# Editing a nanobody against acyl carrier protein

Target, an acyl carrier protein from Bacillaceae: MSDEFILEKIRSIITSYTPLKPEDINLESHLTDELELDSADLLELVMTAEEQFNINIDDSIFEEVKTIQHIVNTIKESKIVN

Starting binder, a 121-residue nanobody: QVQLVESGGGVVQPGRSLRLSCAASGFTFSVILMGWYRQAPGKQRELVARIRSSDGHTNYADSVKGRFTISRDNSKNTMYLQMNSLKPEDTAVYYCAAWEPIADVTFKGYWGQGTQVTVSS

Co-folded model of the target and the binder:
Amino acid sequence: MSDEFILEKIRSIITSYTPLKPEDINLESHLTDELELDSADLLELVMTAEEQFNINIDDSIFEEVKTIQHIVNTIKESKIVN
Amino acid sequence: QVQLVESGGGVVQPGRSLRLSCAASGFTFSVILMGWYRQAPGKQRELVARIRSSDGHTNYADSVKGRFTISRDNSKNTMYLQMNSLKPEDTAVYYCAAWEPIADVTFKGYWGQGTQVTVSS
Repeated sequence: MSDEFILEKIRSIITSYTPLKPEDINLESHLTDELELDSADLLELVMTAEEQFNINIDDSIFEEVKTIQHIVNTIKESKIVN
Repeated sequence: QVQLVESGGGVVQPGRSLRLSCAASGFTFSVILMGWYRQAPGKQRELVARIRSSDGHTNYADSVKGRFTISRDNSKNTMYLQMNSLKPEDTAVYYCAAWEPIADVTFKGYWGQGTQVTVSS
């Protein structure tokens, strides 16, 4: 999966439950400082992404994520569930 | 501090069932996610199932879908894993885990000591 494909899915998820627009969400965007997301928002994103990508996202995302790029990288490294 | 204690592990024959329990104690909970993980000898720890506190939404590893069920009892602050149709490949140490938000999008993870499940003839 390409970064752009994953980013578009992340945009779709985030915009479904926040007032953000797709153009507000970029790879370099900081989750808290720029996007104003909180822990509940991140949890919604992670669990929705696991369903949409059929993956199990590594728990490190809960402790070390700061930007959209970090989320994209974690998704790319995750094991596909079939 | 959150403390997690697993129980219910044991040795069983293939096709049988076990129910694991994870009792959480410590401070009043802002834990928003709990889960079960397992680690077989020589393998990396893997997710088995997660359950979100707010609505009970669950995710399962593909290898356990249809056989295992994660649940919780909020009145007892206890999470369960019902394991049916056990197979030898389910043999592992099973850990419960919980995540508490601590700031912004950062969580603190808590882990139990693990309980051994052995499935063999």

The site is largely helical, with the target's hydrophobic Leu43, Met47 and Phe62 among acidic residues such as Glu44, Glu50, Glu51 and Asp59. Numbering is sequential along each chain and follows no antibody scheme.

All structures and binding changes here are computed by a predictive model, not measured. Each candidate is made from the best design so far, called the template, and compared with it.

## 1. Binder position 50

How does tryptophan in place of Arg50 affect the favourability of binding?

Prediction: It goes down. In CDR2, Arg50 forms salt bridges with target Glu50 and Asp59 and hydrogen bonds to the target's Ile57 backbone. The candidate has no reliable pose, but losing the charge that pairs with both acids is a likely cause.

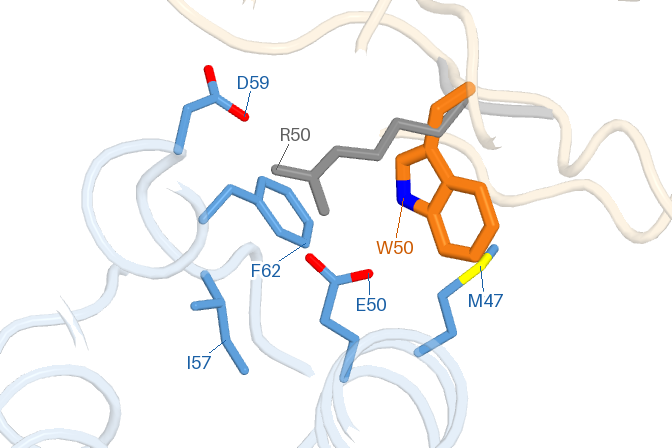
Tryptophan (orange) in place of Arg50 (gray), overlaid on the template's pose, with target Glu50, Ile57 and Asp59 in blue. The close-ups each come from a single predicted structure, whose polar contacts are dashed; a bond that most other predictions lack is treated as absent in the text.

## 2. Binder position 99

Does arginine in place of Trp99 make the binder stick better?

Prediction: No, it makes binding far worse. This CDR3 tryptophan rests against target Asp59 and Phe62. Arginine could in principle pair with the acid, but probably cannot replace the broad ring's packing. Its actual contacts remain uncertain.

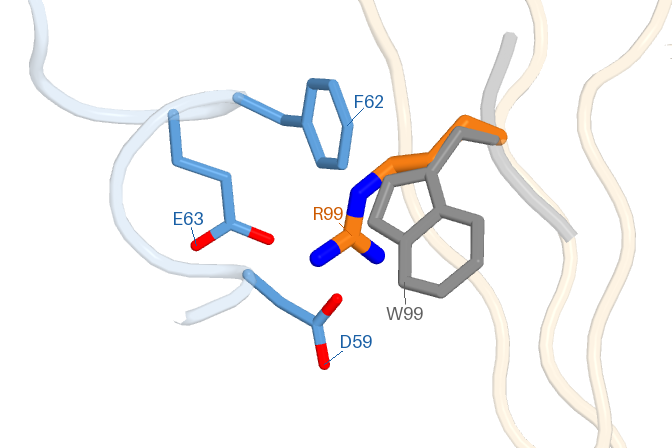
Arginine in place of Trp99, overlaid on the template's pose beside target Asp59, Phe62 and Glu63.

## 3. Binder positions 33 and 105

Where does a candidate with valine in place of Leu33 and serine in place of Val105 land relative to the template?

Prediction: Far below it. Leu33 in CDR1 touches target Leu43 and Phe62, while Val105 in CDR3 nestles among target Leu31, Thr32, Asp38 and Leu42. Both edits remove hydrophobic surface, so either could be responsible, and no dependable pose emerges.

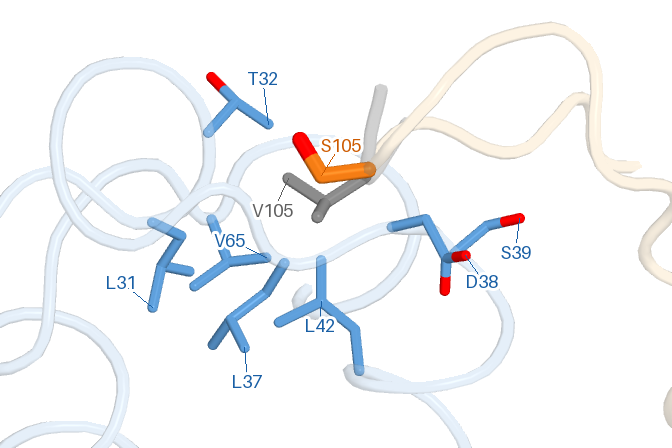
Serine in place of Val105, near target Leu31, Thr32, Asp38 and Leu42.

## 4. Binder position 52

Does glutamate in place of Arg52 weaken or strengthen the binder's grip?

Prediction: It weakens it. Arg52 in CDR2 lies along target Leu43 and Met47 and forms a salt bridge with target Glu44. The candidate cannot be placed with confidence, but reversing the charge presumably turns that attraction into repulsion.

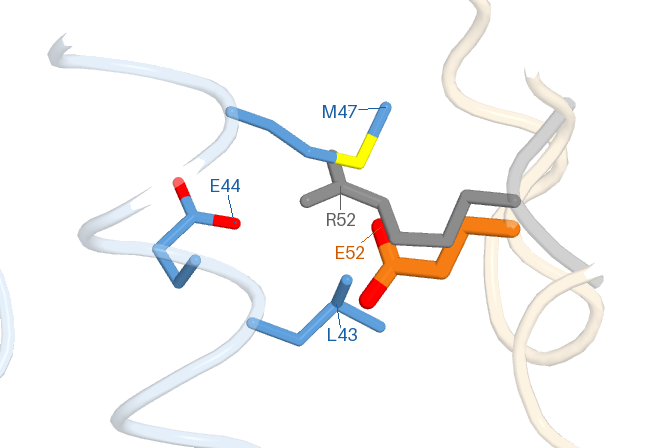
Glutamate in place of Arg52, with target Leu43, Glu44 and Met47.

## 5. Binder position 57

In which direction, if any, does binding move with arginine in place of His57?

Prediction: Upward, binding improves. The CDR2 histidine touches target Met47 and hydrogen bonds to Glu51. Arginine keeps the Met47 contact, forms salt bridges with target Glu44 and Glu51, and hydrogen bonds to Thr48. Its reach and charge appear to suit this acidic helix.

Meanwhile, binder Asn59 switches its hydrogen bond from target Glu50 to Glu51, and binder Asp104 loses one of its bonds to target Ser39. This candidate becomes the template.

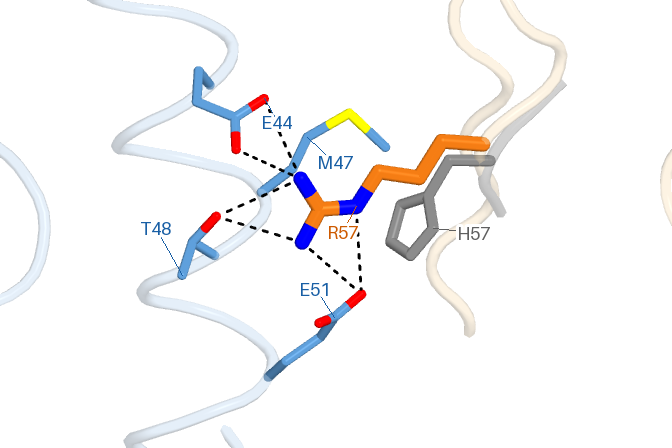
Arginine in place of His57, with target Glu44, Met47, Thr48 and Glu51.

## 6. Binder positions 33 and 99

What happens to the favourability of binding with phenylalanine in place of Leu33 and arginine in place of Trp99?

Prediction: It falls steeply. Both original residues touch target Phe62, and the candidate yields no trustworthy pose. The arginine edit alone is very damaging in candidate 2 and may explain this result too, leaving phenylalanine's effect unknown.

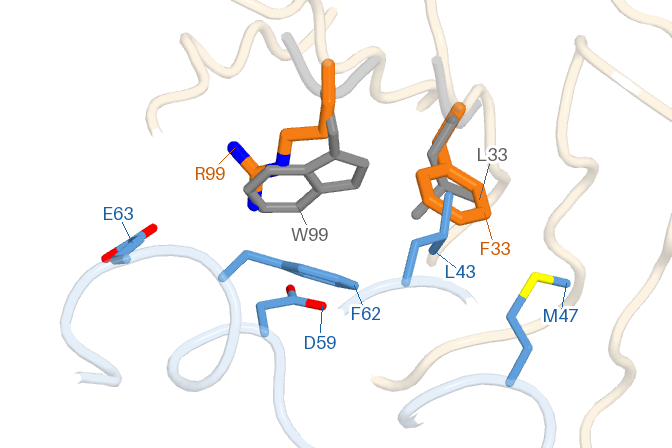
Phenylalanine in place of Leu33 and arginine in place of Trp99, overlaid on the template's pose near target Leu43, Asp59 and Phe62.

## 7. Binder positions 59 and 101

Do glutamine in place of Asn59 and threonine in place of Pro101 help the binder stick?

Prediction: No, binding is much worse. Asn59 in CDR2 touches target Met47 and bonds to Glu51, while Pro101 in CDR3 meets target Ser39. A longer amide might misplace the bond, or losing proline might loosen the loop. The pose is uncertain and the two effects cannot be separated.

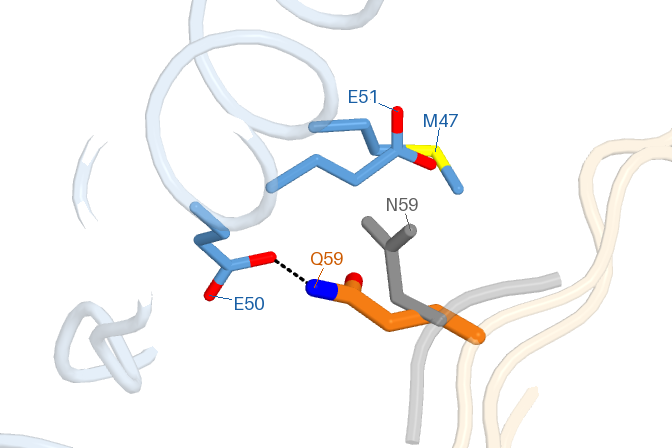
Glutamine in place of Asn59, with target Met47, Glu50 and Glu51.

## 8. Binder positions 104 and 106

With glycine in place of Asp104 and leucine in place of Thr106, where does the candidate rank against the template?

Prediction: Above it. In CDR3, glycine gives up aspartate's contact with target Thr32 but keeps the backbone hydrogen bond to Ser39. Leucine extends threonine's contact with target Glu63 to Glu64 and Val65. Binder Val105 trades packing against target Thr32 for a backbone hydrogen bond and also reaches Leu37, while binder Gly109 gains a backbone hydrogen bond with target Glu63.

Removing a negative charge near an acidic target may help, as may the wider packing, but neither edit is tested alone. Both pass into the template.

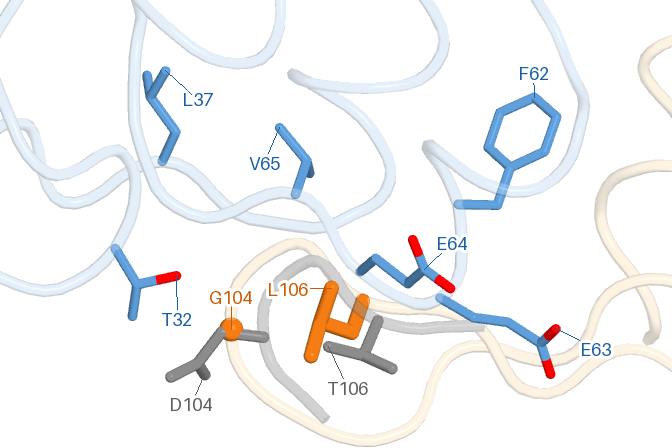
Glycine in place of Asp104 and leucine in place of Thr106, with target Thr32, Glu63, Glu64 and Val65.

## 9. Binder position 32

Does glutamine in place of Ile32 loosen or tighten the grip?

Prediction: It tightens it. The CDR1 isoleucine leans on target Leu43, whereas glutamine hydrogen bonds to target Ser39. The polar bond may be worth more because binder Leu33 and Arg52 already cover that leucine. The edit is carried forward.

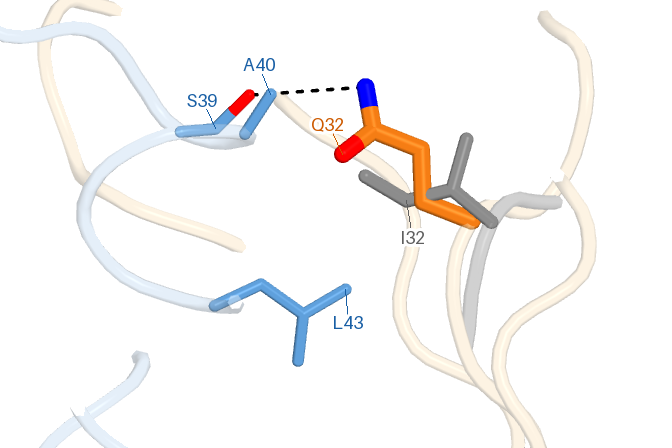
Glutamine in place of Ile32, with target Ser39, Ala40 and Leu43.

## 10. Binder position 57

Which way, if any, does glycine in place of Arg57 shift binding?

Prediction: Sharply downward. Glycine only grazes target Met47, and the salt bridges to Glu44 and Glu51 vanish along with the bond to Thr48. Binder Asn59 also loses its bond to target Glu51. Taken with the histidine comparison, this suggests that the site rewards a long, positive side chain.

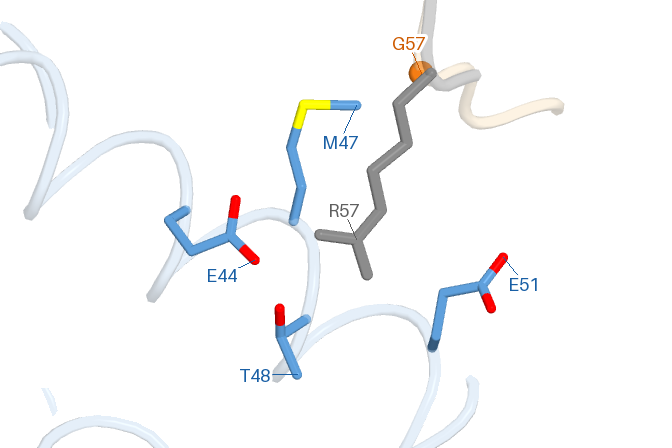
Glycine in place of Arg57, with target Glu44, Met47, Thr48 and Glu51.

## 11. Binder position 108

How is the favourability of binding affected by arginine in place of Lys108?

Prediction: It is essentially unaffected. Either CDR3 side chain just brushes target Glu63, so exchanging one positive group for another probably matters little. The template keeps lysine.

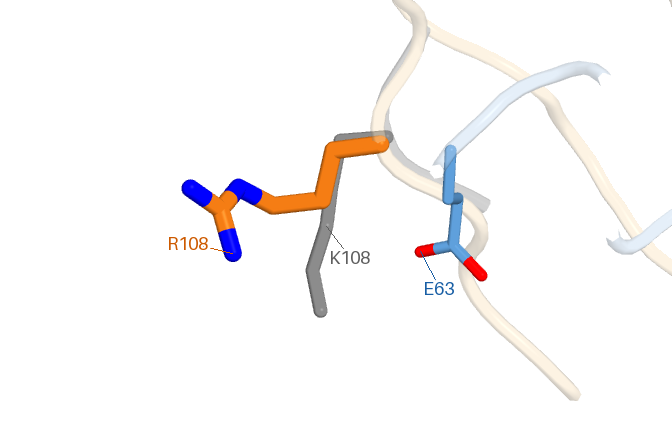
Arginine in place of Lys108, beside target Glu63.

## 12. Binder position 105

Does the binder hold on better with methionine in place of Val105?

Prediction: No, it binds far less well. Methionine retains valine's contacts with target Leu31, Leu37, Asp38 and Leu42, but the backbone hydrogen bond with Thr32 gives way to simple packing. Binder Gly104 loses its backbone bond to target Ser39, and binder Leu106 leaves target Glu64. Although binder Phe107 gains contact with target Leu42, the longer side chain seems to push the loop out of position.

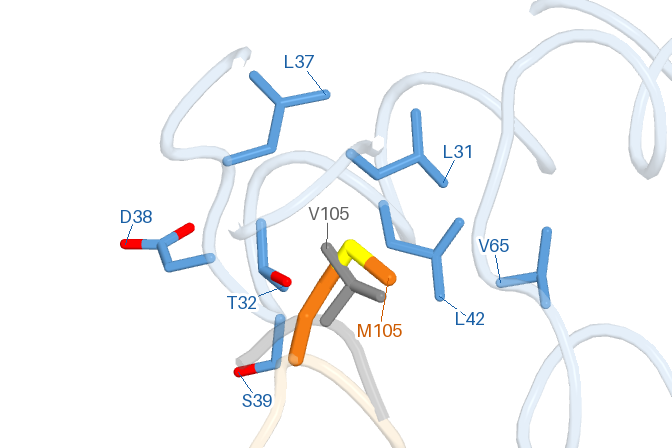
Methionine in place of Val105, among target Leu31, Thr32, Leu37, Asp38 and Leu42.

## 13. Binder position 59

Where does proline in place of Asn59 put the candidate relative to the template?

Prediction: Far below it. Proline still touches target Met47 but cannot supply asparagine's hydrogen bond to Glu51. The binder's framework Asp62 also loses a bond to target Asn54, hinting that the rigid ring disturbs the neighbouring backbone.

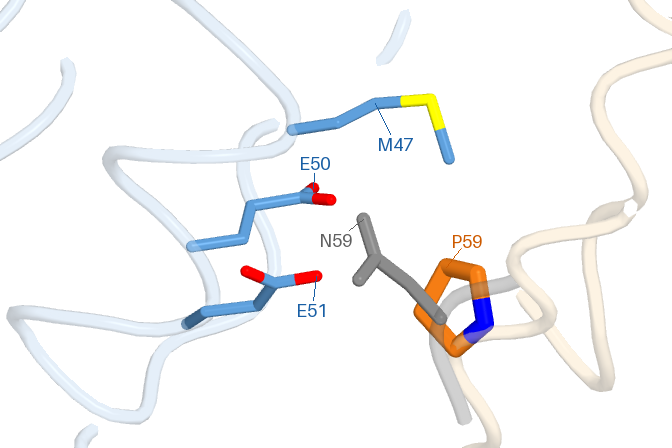
Proline in place of Asn59, with target Met47, Glu50 and Glu51.

## 14. Binder position 50

Is the grip stronger or weaker with glutamate in place of Arg50?

Prediction: Much weaker. In this template, Arg50 touches target Phe62 as well as engaging Glu50, Asp59 and the Ile57 backbone. No convincing pose is found for glutamate, which would probably be repelled by both acids.

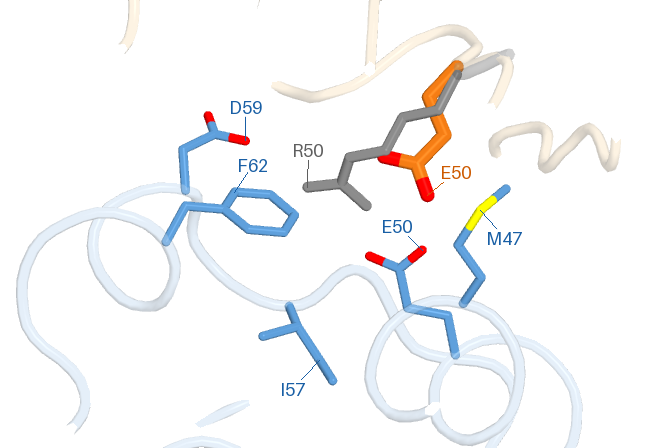
Glutamate in place of Arg50, overlaid on the template's pose near target Glu50, Ile57, Asp59 and Phe62.

## 15. Binder position 50

In the current template, which way does binding move with tryptophan in place of Arg50?

Prediction: Steeply downward. Arginine's salt bridges to target Glu50 and Asp59 are no longer possible, and the pose is again unresolved. The edits adopted since candidate 1 apparently cannot make up for a bulky, neutral ring here.

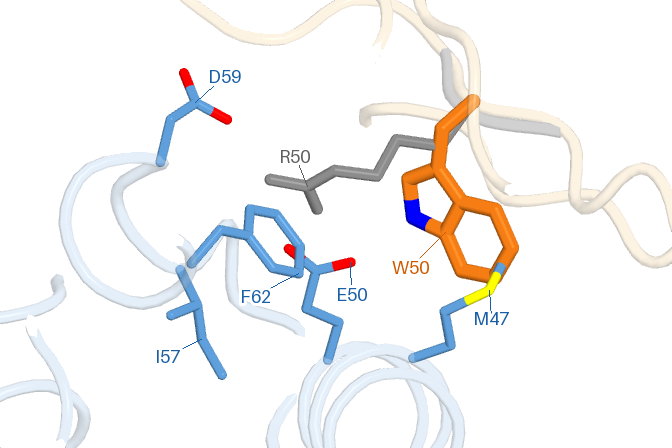
Tryptophan in place of Arg50, overlaid on the template's pose near target Glu50, Asp59 and Phe62.

## 16. Binder position 33

What does lysine in place of Leu33 do to the favourability of binding?

Prediction: It drops greatly. Like leucine, lysine touches target Leu43 and Phe62, but burying a charge against them is probably costly. Packing is lost between binder Tyr37, Arg50 and Asn59 and target Asp59, Phe62 and Met47, respectively. A new bond from binder Asn59 to target Glu50 and a contact from binder Asp62 to target Asn82 do not compensate.

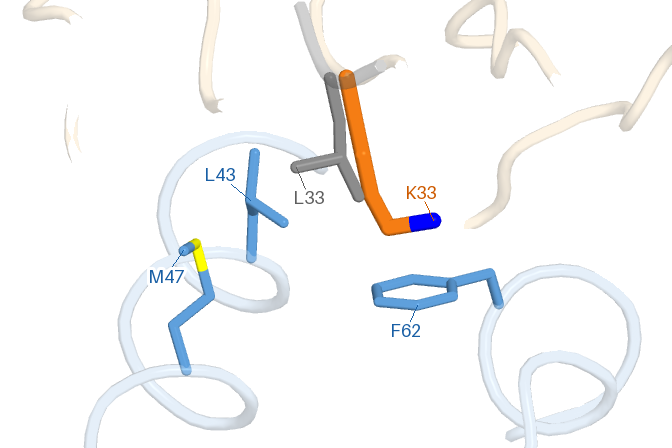
Lysine in place of Leu33, with target Leu43, Met47 and Phe62.

## What this target wants from a binder

The best design overall is candidate 9: QVQLVESGGGVVQPGRSLRLSCAASGFTFSVQLMGWYRQAPGKQRELVARIRSSDGRTNYADSVKGRFTISRDNSKNTMYLQMNSLKPEDTAVYYCAAWEPIAGVLFKGYWGQGTQVTVSS

It carries glutamine in place of Ile32, arginine in place of His57, glycine in place of Asp104 and leucine in place of Thr106. Its predicted binding is far better than the starting design's, and its interface is modelled with confidence.

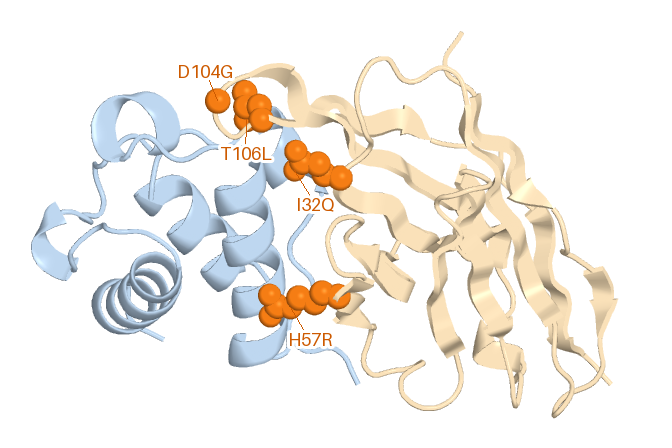
The final complex, with the target pale blue, the binder pale orange and side chains that differ from the start as orange spheres.

The predictions favour arginines at binder positions 50, 52 and 57, where they reach the target's acids. Beside these, they favour Leu33 and Trp99 on the binder to cover the hydrophobic surface around target Phe62. The binder's amides Gln32 and Asn59 supply hydrogen bonds to target Ser39 and Glu51. In CDR3, the preferred arrangement is a compact Val105 flanked by Gly104 and Leu106, a pair assessed only together.

The predictions argue against acids at binder positions 50 and 52, tryptophan at 50, glycine at 57, proline at 59 and the longer methionine at 105. Positive charge also fares badly at 33 and 99: even on this acidic target, it appears to help only where it meets an acid without sacrificing hydrophobic packing.